# Shaping a nanobody against a bacterial PC4 domain

A single histidine, the only one in the target, lies on a β-strand, offering a ring that can both pack and hydrogen-bond. The target is a transcriptional coactivator p15 (PC4) C-terminal domain-containing protein from Lachnospiraceae, possibly just one domain of it. All structures and binding effects described here were computed, never measured.

Target sequence: MPDLKYNIIQTLAVLPAVGKWHKELNLIEWGDRKAKYDIRGWNKDRSEMTKGITLSKEEMEYLKESIGGIEI

Starting nanobody: QVQLVESGGGLVQAGGSLRLSCTASGYTLSEGSNAWYRQAPGKERELVAAINFDDNTYYADSVKGRFTISRDNTKNTVSLQMDSLKPEDTAVYYCNANLFDEATPELFRFWGQGTQVTVSS

A model of the two together, with the target as the first chain:
């Protein structure tokens, strides 16, 4: 299977590291597909990634609204 | 001290064109990603176009084919060419620069003050 290329267009948030990984929220293009929002772990130079979750713009809007009211 | 200064906004007839410019001081734009956002009255700020350090670009669906983002490293300027303008493009346009410092790692986000674009029908 061909390797999936990716292109980080804009980094929107970076969370504190856990070991060698830091979680990021990015706008990212996977292969030739339309850019989507993505939450996953990346190492320091972004050469390696964990499994993650890709979100459409609409899903990200819902998430943004939903988390604005939660208590932590 | 990083500053981003937008220019090029104004009033234009539908179907017309404008070119927005954003010049950075205290920061080299080619080292990070740059974007234009816009905010129309009564709406949330939305991403319009972005360009990363490798010159890969992104456009919102609503502007694809009409807007072109570019960066001039010799002038430390990012620009948005806006063609075939519609009344729906009326908004304040904000320049954004994001620097991800891989060494720390830390994300630094910078915003301009905005420039008004008004498209009359």

Numbering runs sequentially along each chain, without an antibody numbering scheme. Edits always refer to the binder, and target residues are marked as such. Each trial was made on, and compared with, the best design up to that point, called the working design.

## CDR3 and its neighbouring loops

Trial 1, A35L/A50V/N56W/F100G, was inferior to the starting design by the score. It enlarged side chains in CDR1 and CDR2 and removed a ring from CDR3. Neither version had a reliable placement on the target, so contacts could not explain the difference.

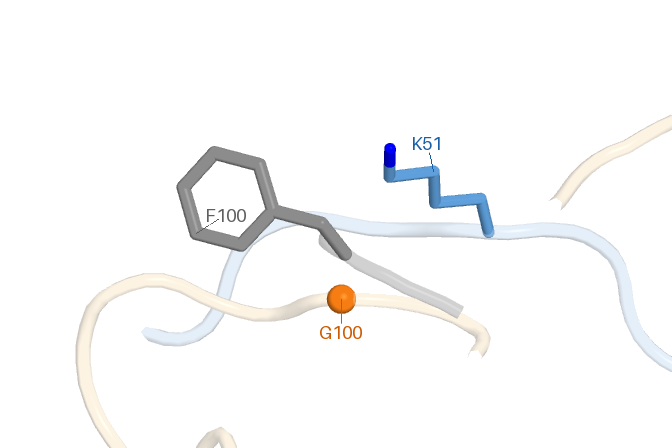
F100G near target K51, with the old binder laid onto the new pose; in close-ups the old side chain is gray, the new one orange and the target's residues blue. Throughout, dashed lines are the polar contacts of just the one model drawn; the text follows the consensus of the predictions, so the two can differ.

Trial 2 made one CDR3 edit, P105V, and it was predicted to be highly advantageous. The nanobody now docked convincingly, with V105 resting against target H22 and K44. Valine offers a compact hydrophobic surface and frees the backbone from proline's ring, and either change may have helped the loop fit. This became the working design.

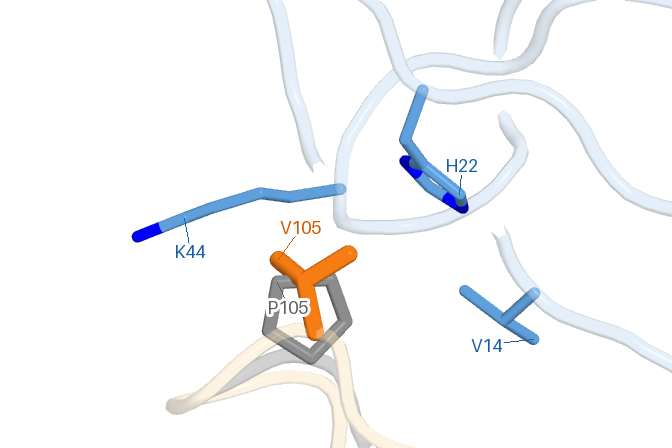
P105V with target V14, H22 and K44.

In trial 3, F100Y/F108Y proved superior by the score and was kept. Both edits added a hydroxyl to a CDR3 ring. F100 had packed against target V14, H22 and R46. Y100 retained those contacts, reached target K44, and hydrogen-bonded to H22 and the K44 backbone. Position 108 had no lasting contact either way, so Y100 was the likelier contributor, though it was not tested alone.

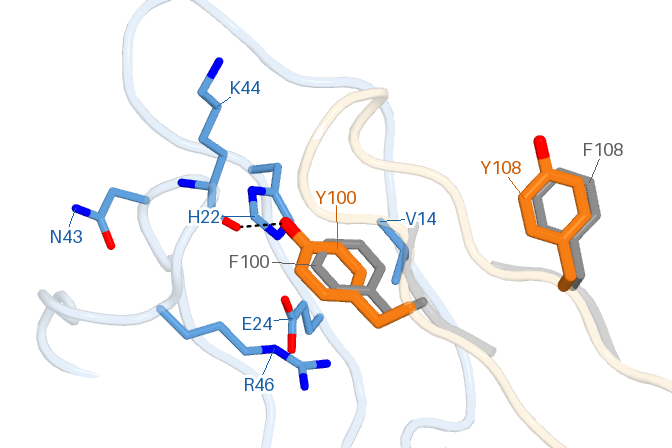
F100Y/F108Y with target V14, H22, K44 and R46.

Y100S/L107F, in trial 4, was predicted to be severely damaging, and the binder no longer docked reliably. Serine kept a hydroxyl but lacked the ring that had carried it to the target. L107 had lain along target T11, L12, A13 and V14, where a rigid phenyl ring may have fitted poorly. Either edit could have been responsible.

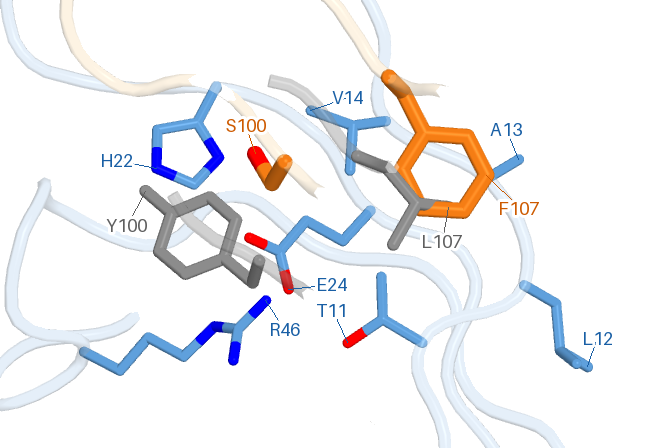
Y100S/L107F with target T11 to V14, H22 and R46.

Trial 5 tested R109K, which was predicted to be advantageous. At this CDR3 position arginine had only grazed target L12, whereas lysine hydrogen-bonded to its backbone. The charge was unchanged, suggesting that the smaller amine suited this spot better than a broad guanidinium group. K109 joined the working design.

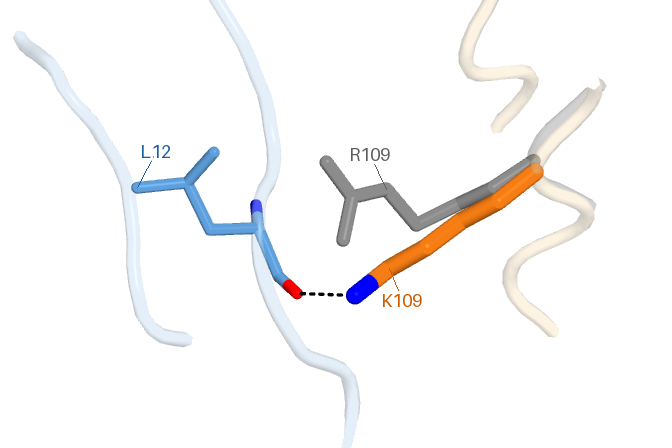
R109K with target L12.

## Polar side chains in CDR2 and CDR3

By the score, trial 6, N56D/N98G/V105P/Y108L, was far inferior. In CDR2, N56 had packed against and hydrogen-bonded to target N7. In CDR3, N98 had touched target Q10 and bonded to the T11 backbone. Aspartate cannot donate a side-chain hydrogen bond, glycine has no side chain, and proline reversed the gain of trial 2. Y108 had made no stable contact. The variant had no dependable pose.

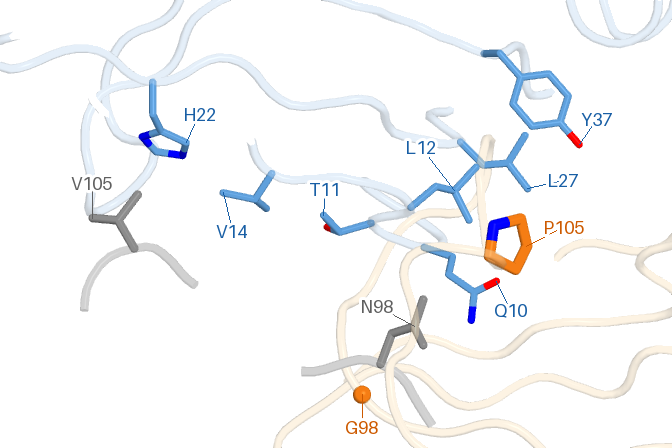
V105P and N98G with target Q10, T11 and H22, the variant laid onto the earlier design's pose.

Trial 7 combined N52L/N98T/V105E/K109V and was predicted to be strongly damaging, again leaving the placement uncertain. N52, in CDR2, had packed against target I9 and bonded to the I8 backbone. Leucine there and valine at 109 removed side-chain hydrogen bonding, threonine shortened the reach of 98, and glutamate put a charge where valine had packed. Their separate costs remained unknown.

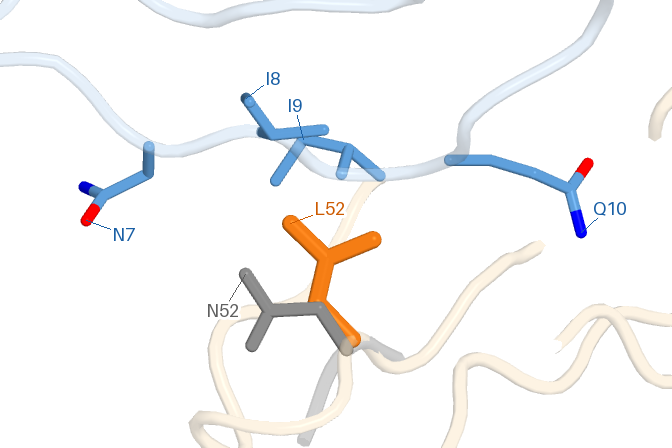
N52L with target N7, I8, I9 and Q10, the variant laid onto the earlier design's pose.

T57D/N98D/Y100H/L107F followed in trial 8 and came out much inferior by the score, with no trustworthy docking. T57, in CDR2, had only brushed target I9 and E29, but aspartate there risked repelling E29. D98 lacked asparagine's donor group, H100 lacked tyrosine's reach, and F107 again added bulk. Any of these might have disturbed the interface.

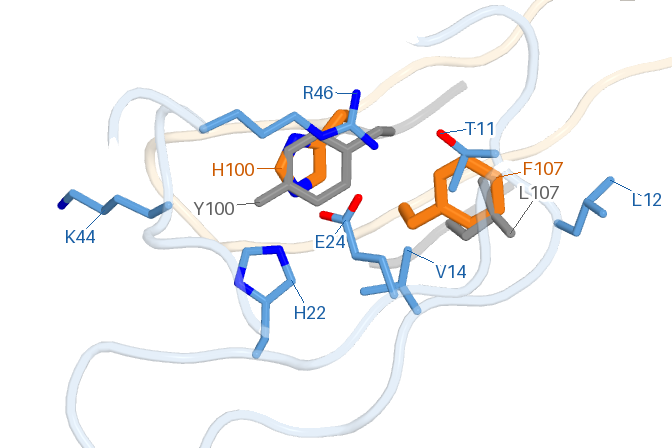
Y100H and L107F with target T11, V14, H22 and K44.

For trial 9, N56D/N98G/V105P/K109R, the prediction was heavy damage. It repeated three edits from trial 6 and reversed R109K, whose lysine had bonded to the target L12 backbone. The pose again became unreliable. This implicated the shared trio without singling out a member.

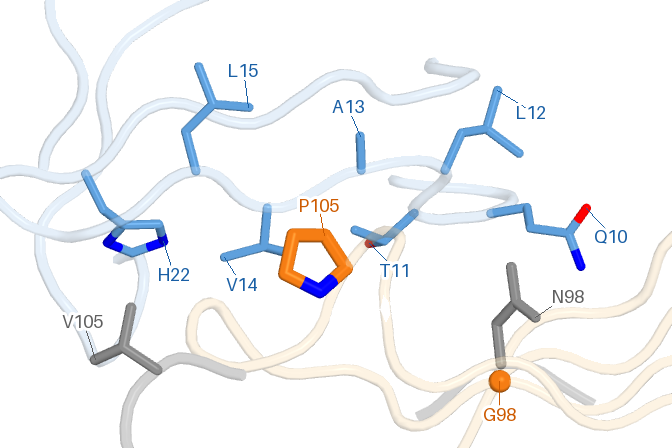
V105P and N98G with target Q10, T11 and H22, the variant laid onto the earlier design's pose.

## The rim and centre of the interface

Trial 10 introduced E31L/L99Y/E102P/E106K, was superior by the score, and became the working design. Position 31 in CDR1 and positions 99 and 106 in CDR3 made no persistent contact before or after. E102 had packed against target D45, while P102 only skimmed target K44 and D45. Removing an acid beside an acid, or stiffening the loop, may have helped, but the contacts did not settle the reason.

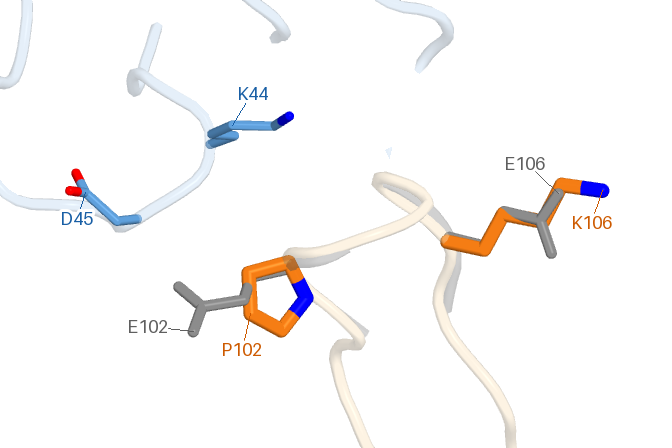
E102P and E106K with target K44 and D45.

With T57N/Y58W/Y100H/L107Y, trial 11 was predicted to be very damaging, and no clear pose survived. Y58, in CDR2, had packed against the hydrophobic target residues I9, L27 and A35. Larger rings there and at 107 may have crowded the interface, while histidine again replaced the well-connected Y100. T57 had little contact to lose.

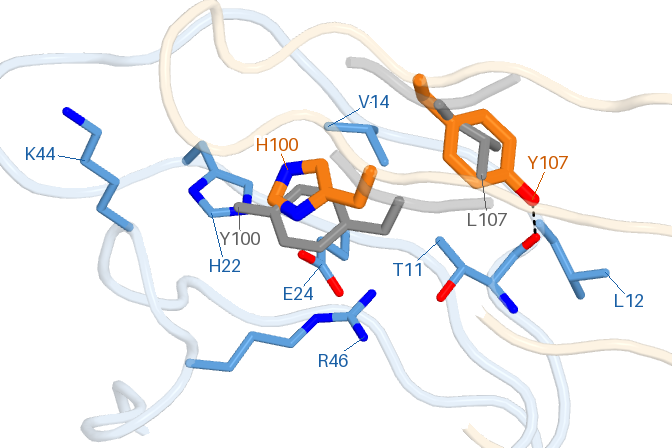
Y100H and L107Y with target T11, V14, H22 and K44.

T104I, the sole edit of trial 12, was predicted to be tolerated, making about no difference. Neither side chain at this CDR3 position held a contact, so the extra hydrophobic surface had no evident partner. Binder Y100 stopped packing against target K44, apparently at little cost. The working design kept T104.

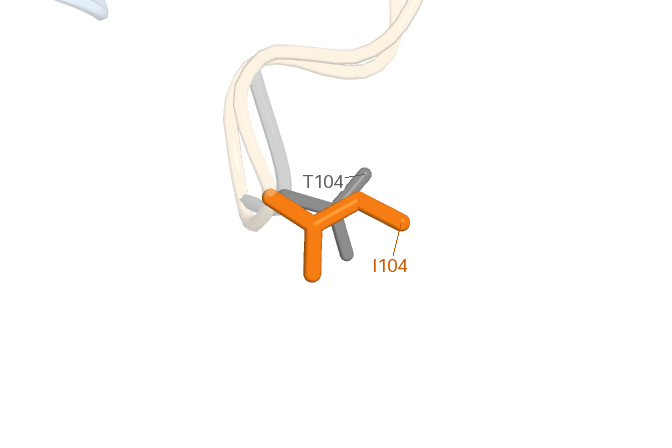
T104I, with no target residue close enough to be drawn.

## The CDR2 side

Trial 13 rewrote part of CDR2 with F53K/D54Y/D55G/N56R, a set predicted to be advantageous and carried forward. Positions 53 to 55 had no sustained contact in either version. R56 gave up asparagine's hydrogen bond to target N7 but packed against N7, I9 and E29 and formed a salt bridge with E29. Arginine's length and charge plausibly suited this spot, although removing two nearby acids may also have mattered. Binder Y100 lost its packing against target K44.

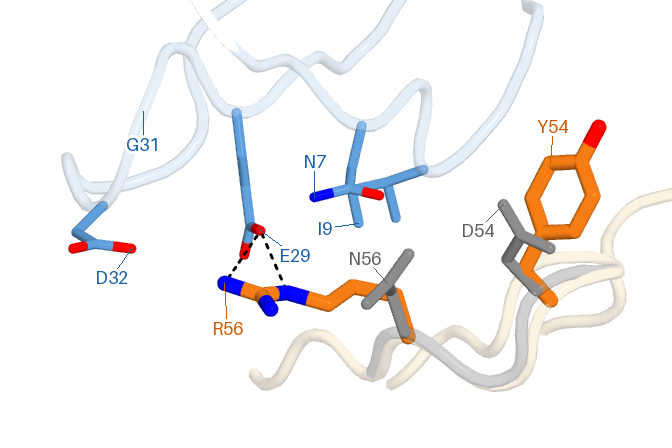
N56R and D54Y with target N7, I9 and E29.

In trial 14, A50F/Y58V was greatly inferior by the score. A50, in CDR2, had just touched target I9, so there may have been no room for phenylalanine. Valine at 58 removed the ring that had spanned target I9, L27 and A35. A new ring at 50 did not make up for it, and the docking became uncertain.

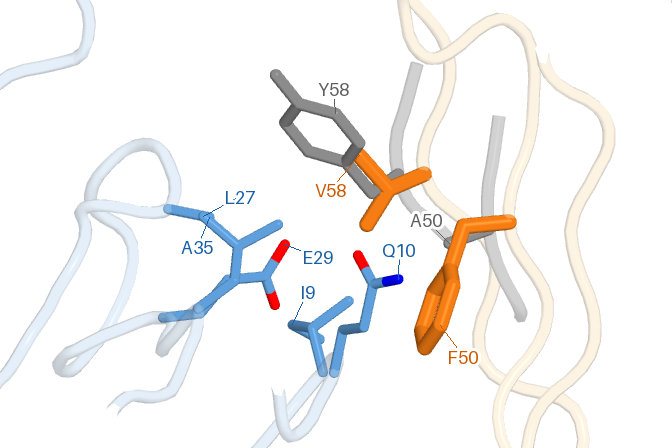
A50F/Y58V with target I9, L27 and A35.

## Around target Q10

Trial 15, N34K/R56Q/N98Q/V105F, was predicted to be strongly damaging, although the binder still docked. In CDR1, position 34 lost its light touch on target Q10. Q56 packed only against target N7, forfeiting the salt bridge. Q98 kept the bond to the target T11 backbone but packed against T11 instead of Q10, and F105 added target A17 to its H22 contact.

Unedited residues shifted too. Binder N52 traded its contacts with target I8 and I9 for a bond to N7. Binder S33 stopped packing against target Q10 and bonded to the I9 backbone, while binder L47 met Q10. The new contacts evidently did not offset the losses.

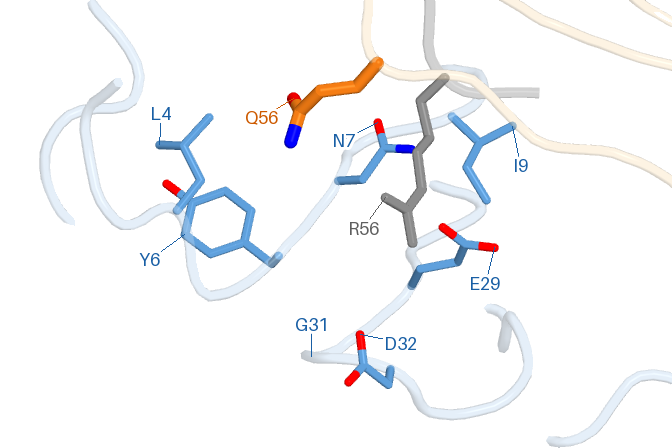
R56Q with target N7, I9 and E29.

S33R/T57S/Y58A/N98M made up trial 16, which was far inferior by the score and could not be placed reliably. S33, in CDR1, had packed against and hydrogen-bonded to target Q10, where arginine was possibly too large. M98 gave up the amide and A58 the aromatic ring, while S57 altered only a marginal contact.

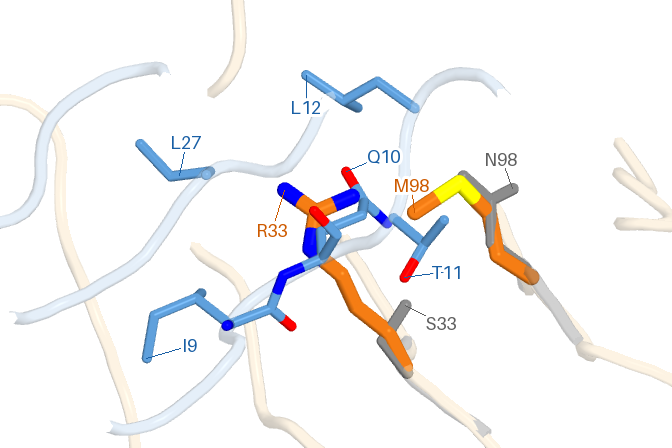
S33R and N98M with target I9, Q10 and T11, the variant laid onto the earlier design's pose.

Trial 17 tried S33D/N98S/P102A/L107I and was predicted to be damaging. D33 and S98 only grazed target Q10, and both positions lost their hydrogen bonds. I107 kept target T11 and V14 but lost L12 and A13, suggesting that leucine's branching fitted better. A102, like proline, just brushed target K44. Elsewhere, binder N52 lost its packing against target I9, and binder N96 its bond to Q10. Renewed Y100 packing on target K44 and a K109 bond to the target T11 backbone did not compensate.

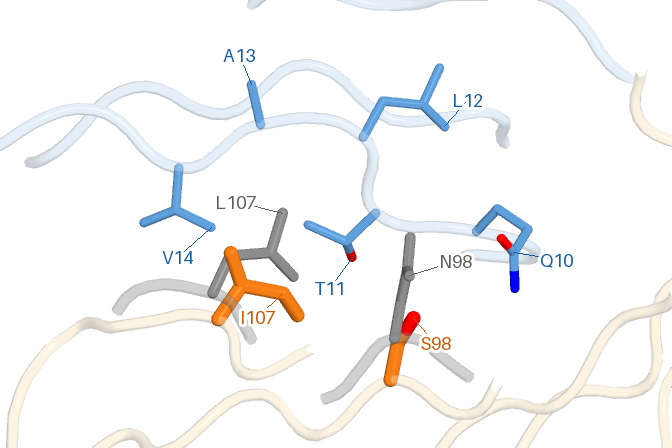
L107I and N98S with target Q10 and T11 to V14.

R56G/Y58R/N96Y/L107N, in trial 18, was predicted to be severely damaging and left no credible pose. Glycine removed the partner of target E29, and tyrosine replaced the CDR3 amide that had bonded to target Q10. Arginine at 58 and asparagine at 107 put polar groups on largely hydrophobic patches. Each was a plausible cause.

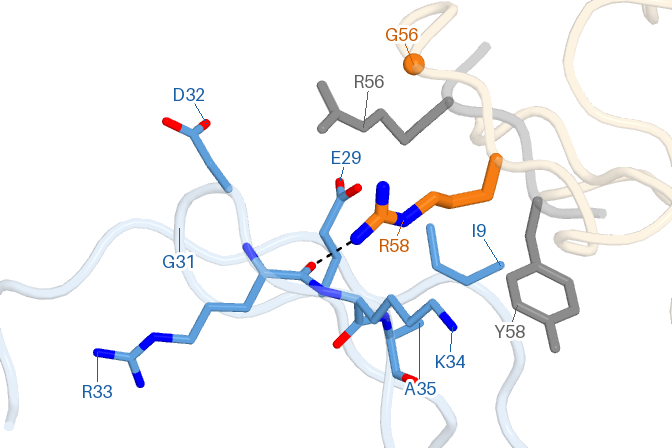
R56G and Y58R with target I9, E29 and A35.

## The whole interface

The best design came from trial 13 and carried the edits of trials 2, 3, 5, 10 and 13. It was far superior to the start by the score, and its interface was predicted with confidence.

Final nanobody: QVQLVESGGGLVQAGGSLRLSCTASGYTLSLGSNAWYRQAPGKERELVAAINKYGRTYYADSVKGRFTISRDNTKNTVSLQMDSLKPEDTAVYYCNANYYDPATVKLYKFWGQGTQVTVSS

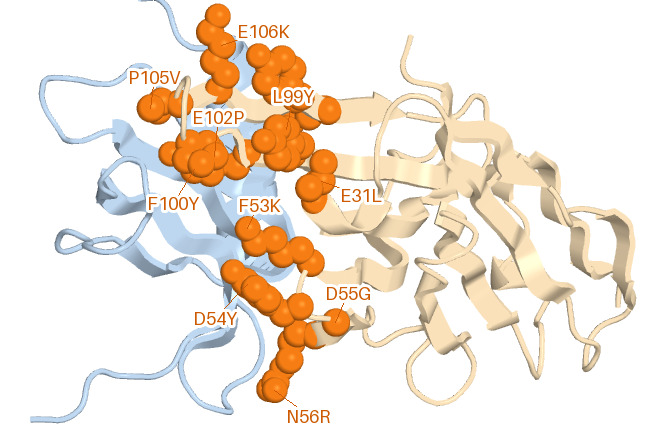
The final complex, with the target pale blue, the binder pale orange and side chains that differ from the start as orange spheres.

## What this target wants

Around target H22, the predictions favor valine over proline at binder 105, and a tyrosine at 100 that both packs and hydrogen-bonds. Along target T11 to V14, they favor leucine at 107 and lysine over arginine at 109. Only the preferences at 105 and 109 were isolated by single edits.

Target Q10 was best served by compact polar side chains at binder S33, N96 and N98, supported by a hydrogen bond from framework Y37. Around target I9, the models favor N52 for bonding to the I8 backbone, an aromatic Y58 for packing, and a long, positive R56 for reaching target E29. Framework salt bridges completed the modelled interface, joining binder E44 to target K64 and binder D61 to target K34.

The predictions argue against proline at 105 and, less firmly because those edits came in groups, against shrinking the rings at 58 and 100, adding bulk at 33, 50 or 107, replacing N98, or removing the positive charge at 56.